Designing a nanobody against an SLT domain protein

The target is a transglycosylase SLT domain-containing protein from Actinomycetota, possibly one domain of it: MRNISIKQEPFTLEQLVNRYFAAEDRAWALQVVWCESRSEPDSIGNTDINKASGASGWFQHLPKFWEERTIAAGIPGANILDPIAQMTVAAYLLYETPQGSGHWYPSEHCWR

The starting nanobody, numbered sequentially along its chain, is: QVKLQESGGGLVQPGGSLRLSCASSVPLSSFNVMGWYRQAPGKQRELVAGINRRGVAGYADSVKGRFTISRDDAKNTVFLQMNSLTTEDTAVYYCNAKKFLYYSNLDYWGQGTQVTVSS

Predicted starting complex, target first:
């Protein structure tokens, strides 16, 4: 018998939003995720990939920009479907680029 | 107007080293990420290394452990130290800087510097 894993509950979408977003932005972040991938606050991950654009995960990050965005956000090489990476890059785009929420403009009609 | 100027390319034997420099006409903090791309004859341009404002770096798998990207904000210059070079590293190396926009990046490119690894 090898080791017995200690069960660790994965963080939910809501728990991670609370960790990565300022209080005034958390409702917005949850709404954006719902608009982009239809994920509810108790989701522990999302592996949806848009077949046309490749947009991936909770926030539907675009793979064509992913490499440079992970470098900019300080997590180079992170997997686009990883829940922590989804949050880290989304928070980076909101808080550290002038366009902020504009990075999700095509779904603005849903989360505004 | 943003201007990026590479230097340090040249001819080197396999196993050798080169250091590339990229001088920017504006502060490096103007960009979300800076880096180096390369393009070998008949191939698509590919990312080699990138570095963020805080100095965190990312590398292509083919160069990890051999190449080191760094930045000197006081000199507005980004560097690529290339060690243990092989003929597969022969390419034109381009400095790149990006500002992130909505569904695109605003890219700034240098003119390129040739690196040739040959015995």

Every structure and outcome described here is predicted by computation, and none is measured.

The first candidate changes phenylalanine 100 to leucine in the binder's CDR3, and the calculation strongly disfavors it. Phe100 lies against the target's Glu68, Arg69, Ala72, Tyr92 and Thr97, whereas the leucine variant cannot be placed reliably. Hydrophobicity alone seems insufficient without the broad ring. The starting design remains the baseline, the best design so far.

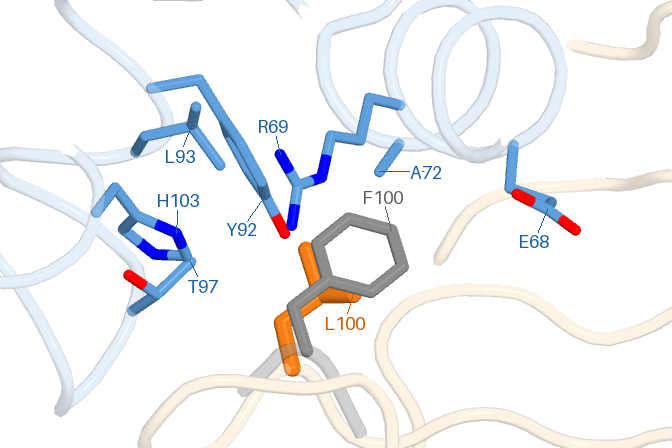
Phenylalanine 100 (old side chain, gray) to leucine (new, orange), with target residues (blue) including Arg69 and Tyr92. These views use one predicted model apiece and draw its polar contacts as dashes; the text counts only contacts that most of the models share.

Changing asparagine 32 to aspartate in CDR1 is computed to be favorable. Both side chains hydrogen-bond to the target's Tyr92, but a charged carboxylate may accept that bond more strongly than an amide of the same size. Asp32 enters the baseline.

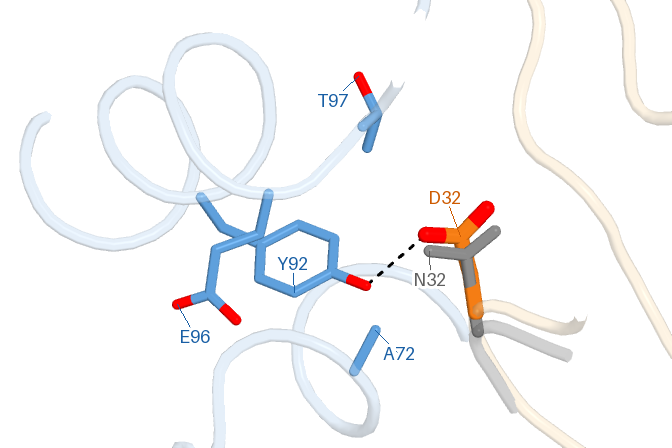
Asparagine 32 to aspartate, with target Ala72, Tyr92 and Glu96.

On mutating aspartate 32 to histidine, the modelled interface deteriorates sharply. Aspartate bonds to target Tyr92, while histidine yields no dependable binding arrangement. Its ring may be too bulky for a site that accommodates short polar groups.

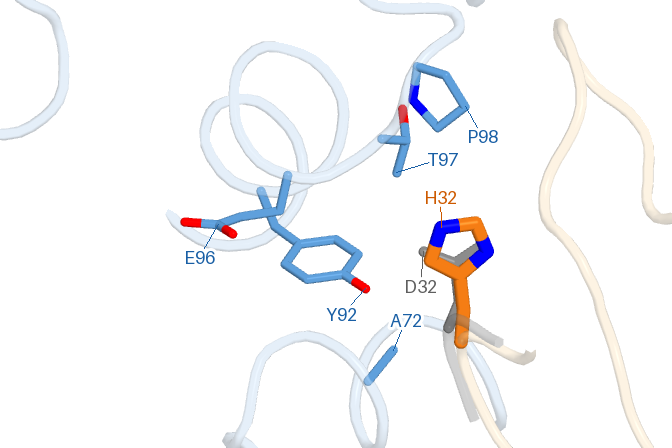
Aspartate 32 to histidine, with target Tyr92, Glu96 and Thr97.

In CDR3, asparagine 105 to tyrosine is disfavored by the calculation. Asparagine rests against the target's Phe65 and hydrogen-bonds to its Glu68. Tyrosine keeps the packing but loses the bond, which probably accounts for the setback.

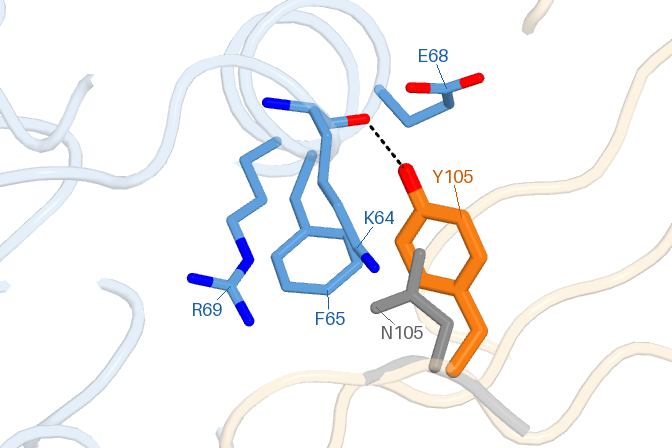
Asparagine 105 to tyrosine, with target Phe65, Glu68 and Arg69.

Mutating phenylalanine 100 to lysine is computed to be highly unfavorable. The ring's packing against target Glu68, Arg69, Ala72 and Tyr92 gives way to an uncertain placement. A flexible, positively charged chain is likely a poor substitute, particularly beside an arginine.

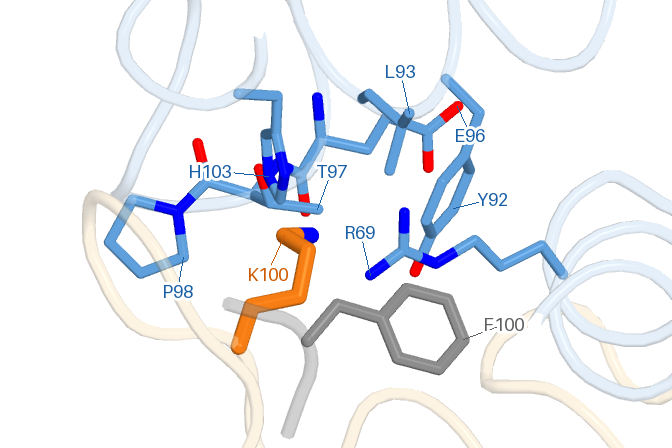
Phenylalanine 100 to lysine, overlaid on the baseline pose, with target Arg69 and Tyr92.

With tyrosine 103 to glycine in CDR3, the modelled interface deteriorates greatly. Tyrosine covers the target's Leu62 and Pro106, and without it no convincing complex emerges. Glycine removes that packing surface and may also loosen the binder's loop.

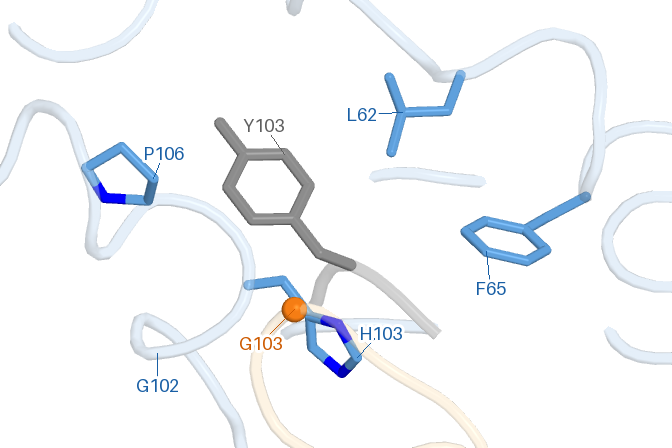
Tyrosine 103 to glycine, overlaid on the baseline pose, with target Leu62 and Pro106.

Changing asparagine 105 to phenylalanine is strongly disfavored by the calculation, and the binder's position becomes uncertain. Phenylalanine cannot reproduce the hydrogen bond to target Glu68. Together with the tyrosine result, this suggests that a compact polar group matters more here than a ring beside target Phe65.

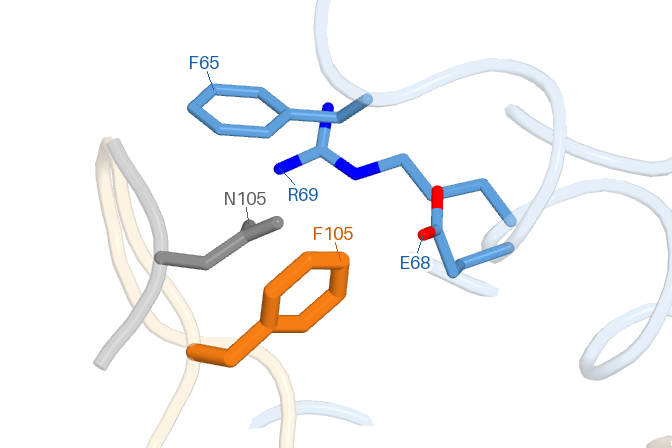
Asparagine 105 to phenylalanine, with target Phe65, Glu68 and Arg69.

The mutation of aspartate 32 to phenylalanine is computed to be very unfavorable, with no trustworthy model of the complex. The new side chain has no polar group for target Tyr92 and, like histidine, may crowd the site.

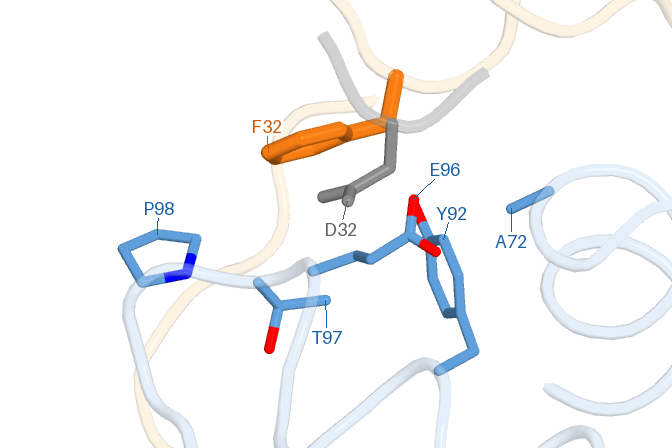
Aspartate 32 to phenylalanine, with target Ala72, Tyr92 and Glu96.

When CDR3 takes the mutation serine 104 to aspartate, the modelled interface improves. Either residue only grazes the target's Phe65 and Arg69, although the binder's Phe100 now regains a contact with target Thr97. Attraction between the new negative charge and Arg69 is plausible, but the local contacts do not explain the gain. Asp104 joins Asp32 in the baseline.

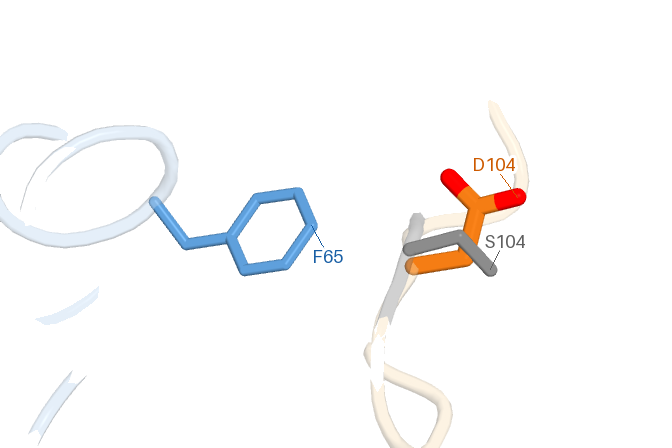
Serine 104 to aspartate, with target Phe65.

In CDR2, alanine 57 to leucine is heavily disfavored by the calculation. Both residues merely brush target Pro76, and the differences appear elsewhere. The binder's Tyr103 loses contact with target Leu62, and target Glu68 exchanges its hydrogen bond with binder Asn105 for one with binder Tyr37. The larger side chain may indirectly disturb how CDR3 sits.

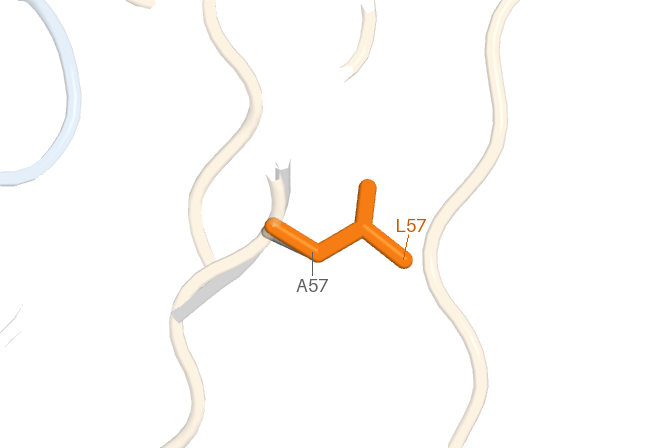
Alanine 57 to leucine, with no target residue near enough to draw.

Changing phenylalanine 100 to serine is computed to be severely unfavorable. In place of a ring reaching from target Glu68 and Arg69 across to Tyr92 and Thr97, there is no reliably predicted interface. Serine is presumably too small and polar to cover this surface.

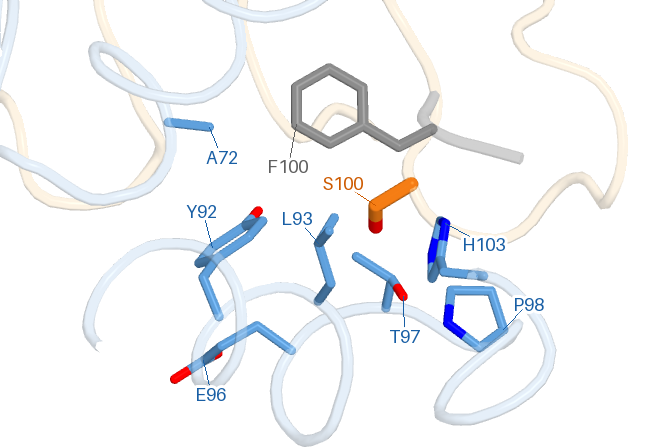
Phenylalanine 100 to serine, overlaid on the baseline pose, with target Ala72, Tyr92 and Thr97.

With glycine 50 to arginine in CDR2, the modelled interface deteriorates badly. Glycine makes only a glancing contact with target Ile71, and the arginine variant finds no well-defined orientation. There is probably too little room for a long, charged side chain.

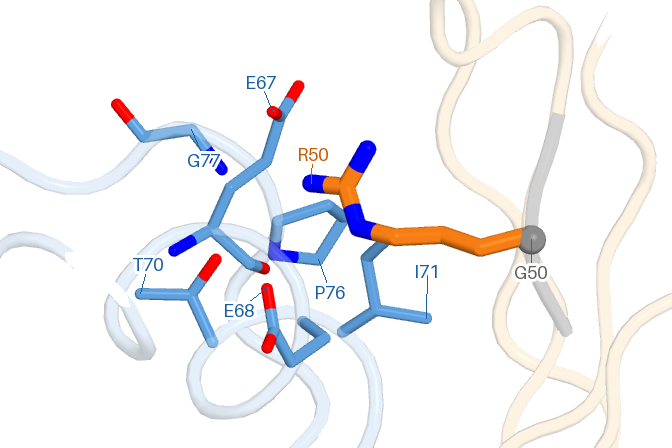
Glycine 50 to arginine, overlaid on the baseline pose, with target Glu67, Glu68 and Ile71.

Also in CDR2, arginine 54 to phenylalanine is computed to be unfavorable. Arginine forms a salt bridge with the target's Glu96, while phenylalanine makes no consistent contact. The likely cost is giving up a charge pair with no packing in return.

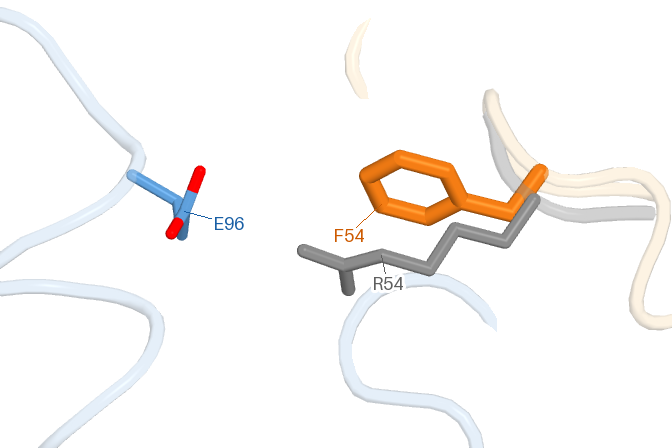
Arginine 54 to phenylalanine, with target Glu96.

In CDR3, tyrosine 102 to proline is strongly favored by the calculation. Tyrosine leans on target His103 alone, whereas proline fits against target Gln99, Gly102 and His103. Its compact ring seems to match this surface better, and its restricted backbone may hold the loop in a suitable shape. Although binder Phe100 loses its contact with target Thr97, Pro102 is carried into the baseline alongside both aspartates.

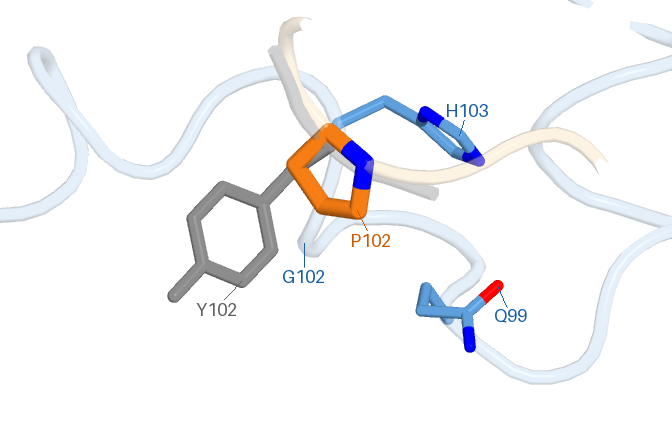
Tyrosine 102 to proline, with target Gln99, Gly102 and His103.

After mutating valine 33 to alanine in CDR1, the modelled interface deteriorates steeply. Valine presses against target Ile71, but alanine only skims target Glu68. A single methyl group appears too short to maintain the hydrophobic contact.

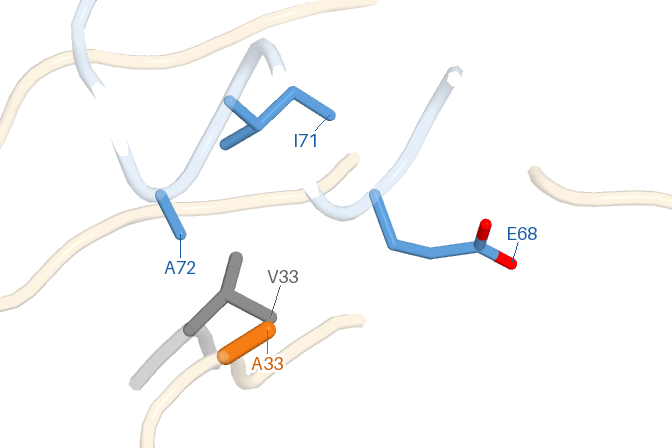
Valine 33 to alanine, with target Glu68, Ile71 and Ala72.

Changing phenylalanine 100 to alanine is computed to be highly unfavorable. Close packing against target Glu68, Arg69, Ala72 and Tyr92 is replaced by scattered, marginal contacts. Hydrogen bonds from binder Arg53 to target Tyr92 and from binder Asn105 to target Arg69 also disappear, though binder Val33 gains contact with target Ala72. The ring thus seems to support its neighbors' interactions as well as its own.

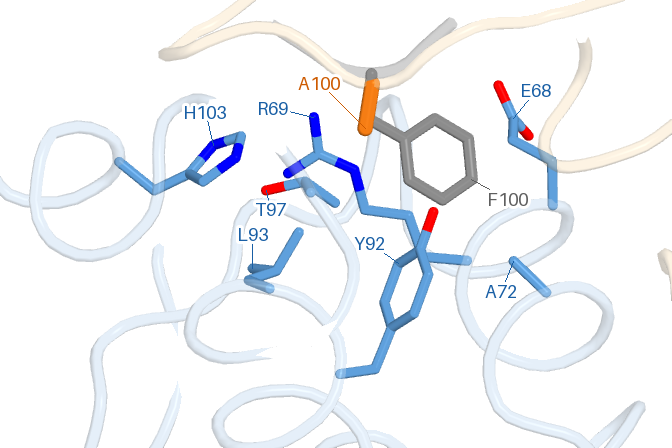
Phenylalanine 100 to alanine, with target Glu68, Arg69, Ala72 and Tyr92.

The mutation of tyrosine 103 to valine is strongly disfavored by the calculation. Packing against target Leu62 and Pro106 is lost, valine hardly reaches target Phe65, and the binder shifts. As with glycine, the replacement apparently lacks the reach of the aromatic ring.

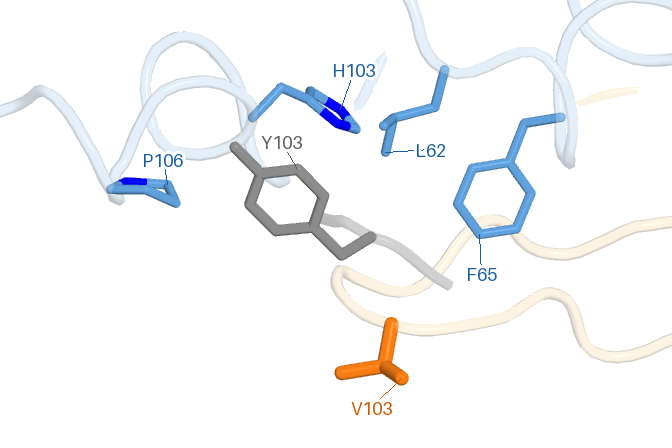
Tyrosine 103 to valine, with target Leu62, Phe65 and Pro106.

In CDR2, glycine 58 to arginine is computed to be roughly neutral. Glycine scarcely meets target Ile71 and Pro76, while arginine lies against both and forms a salt bridge with target Glu67. Binder Asn52 gains packing with Ile71, but binder Leu47 loses its contact with Glu67. That loss, or the cost of ordering a flexible side chain, may cancel the gains. The baseline keeps glycine.

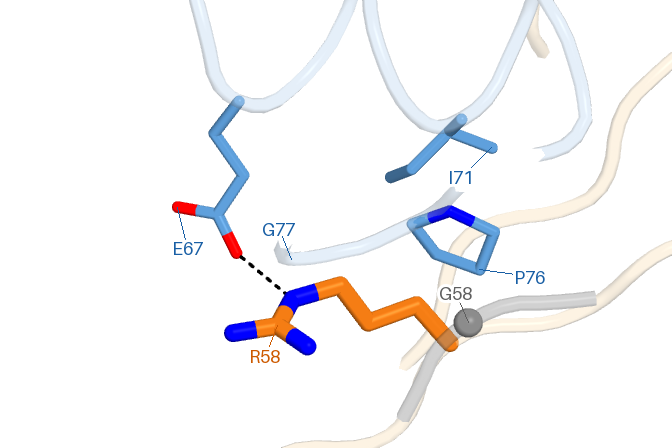
Glycine 58 to arginine, with target Glu67, Ile71 and Pro76.

With aspartate 32 to tyrosine, the modelled interface deteriorates drastically. Aspartate both packs against and hydrogen-bonds to target Tyr92, whereas the variant has no credible placement. Since tyrosine can also form hydrogen bonds, bulk is the likelier problem, as with histidine and phenylalanine.

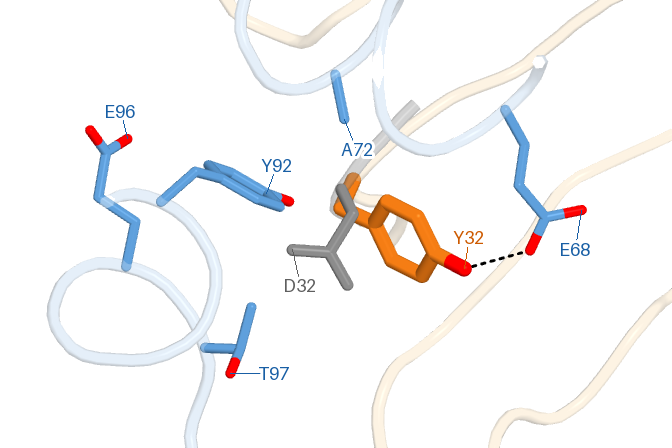
Aspartate 32 to tyrosine, with target Ala72, Tyr92 and Glu96.

The best design overall combines asparagine 32 to aspartate, serine 104 to aspartate and tyrosine 102 to proline. The calculation favors it greatly over the start and predicts its interface with confidence.

Its sequence is: QVKLQESGGGLVQPGGSLRLSCASSVPLSSFDVMGWYRQAPGKQRELVAGINRRGVAGYADSVKGRFTISRDDAKNTVFLQMNSLTTEDTAVYYCNAKKFLPYDNLDYWGQGTQVTVSS

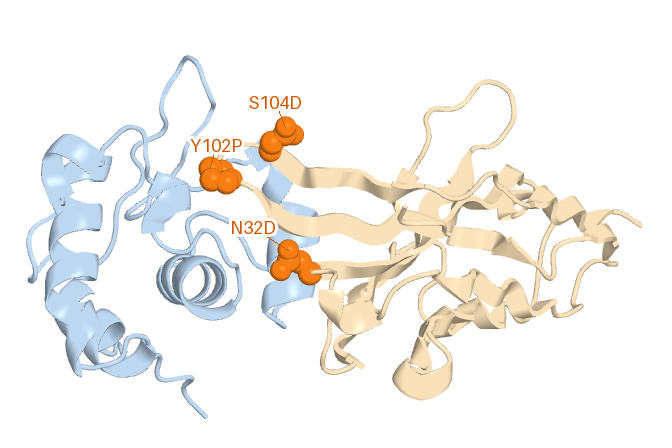
The final complex, with the target pale blue, the binder pale orange and the mutated side chains as orange spheres.

Against this target, the predictions favor an interface built around CDR3. On the binder, position 100 calls for phenylalanine to span the helical surface around target Arg69 and Tyr92, and position 103 for tyrosine to reach target Leu62 and Pro106. Proline suits position 102, against target Gln99, Gly102 and His103. Asparagine suits 105, where it bonds to target Glu68 and Arg69, and aspartate is preferred to serine at 104 for less certain reasons.

Outside CDR3, the predictions favor a short hydrogen-bond acceptor at binder position 32, aspartate above all, for target Tyr92, and valine at 33 for target Ile71. Arginine is preferred to phenylalanine at 54, although its salt bridge is not among the final design's contacts. They disfavor rings at 32 and 105, the larger side chains tried at 50 and 57, a smaller one at 33, and loss of the aromatic ring at 100 or 103.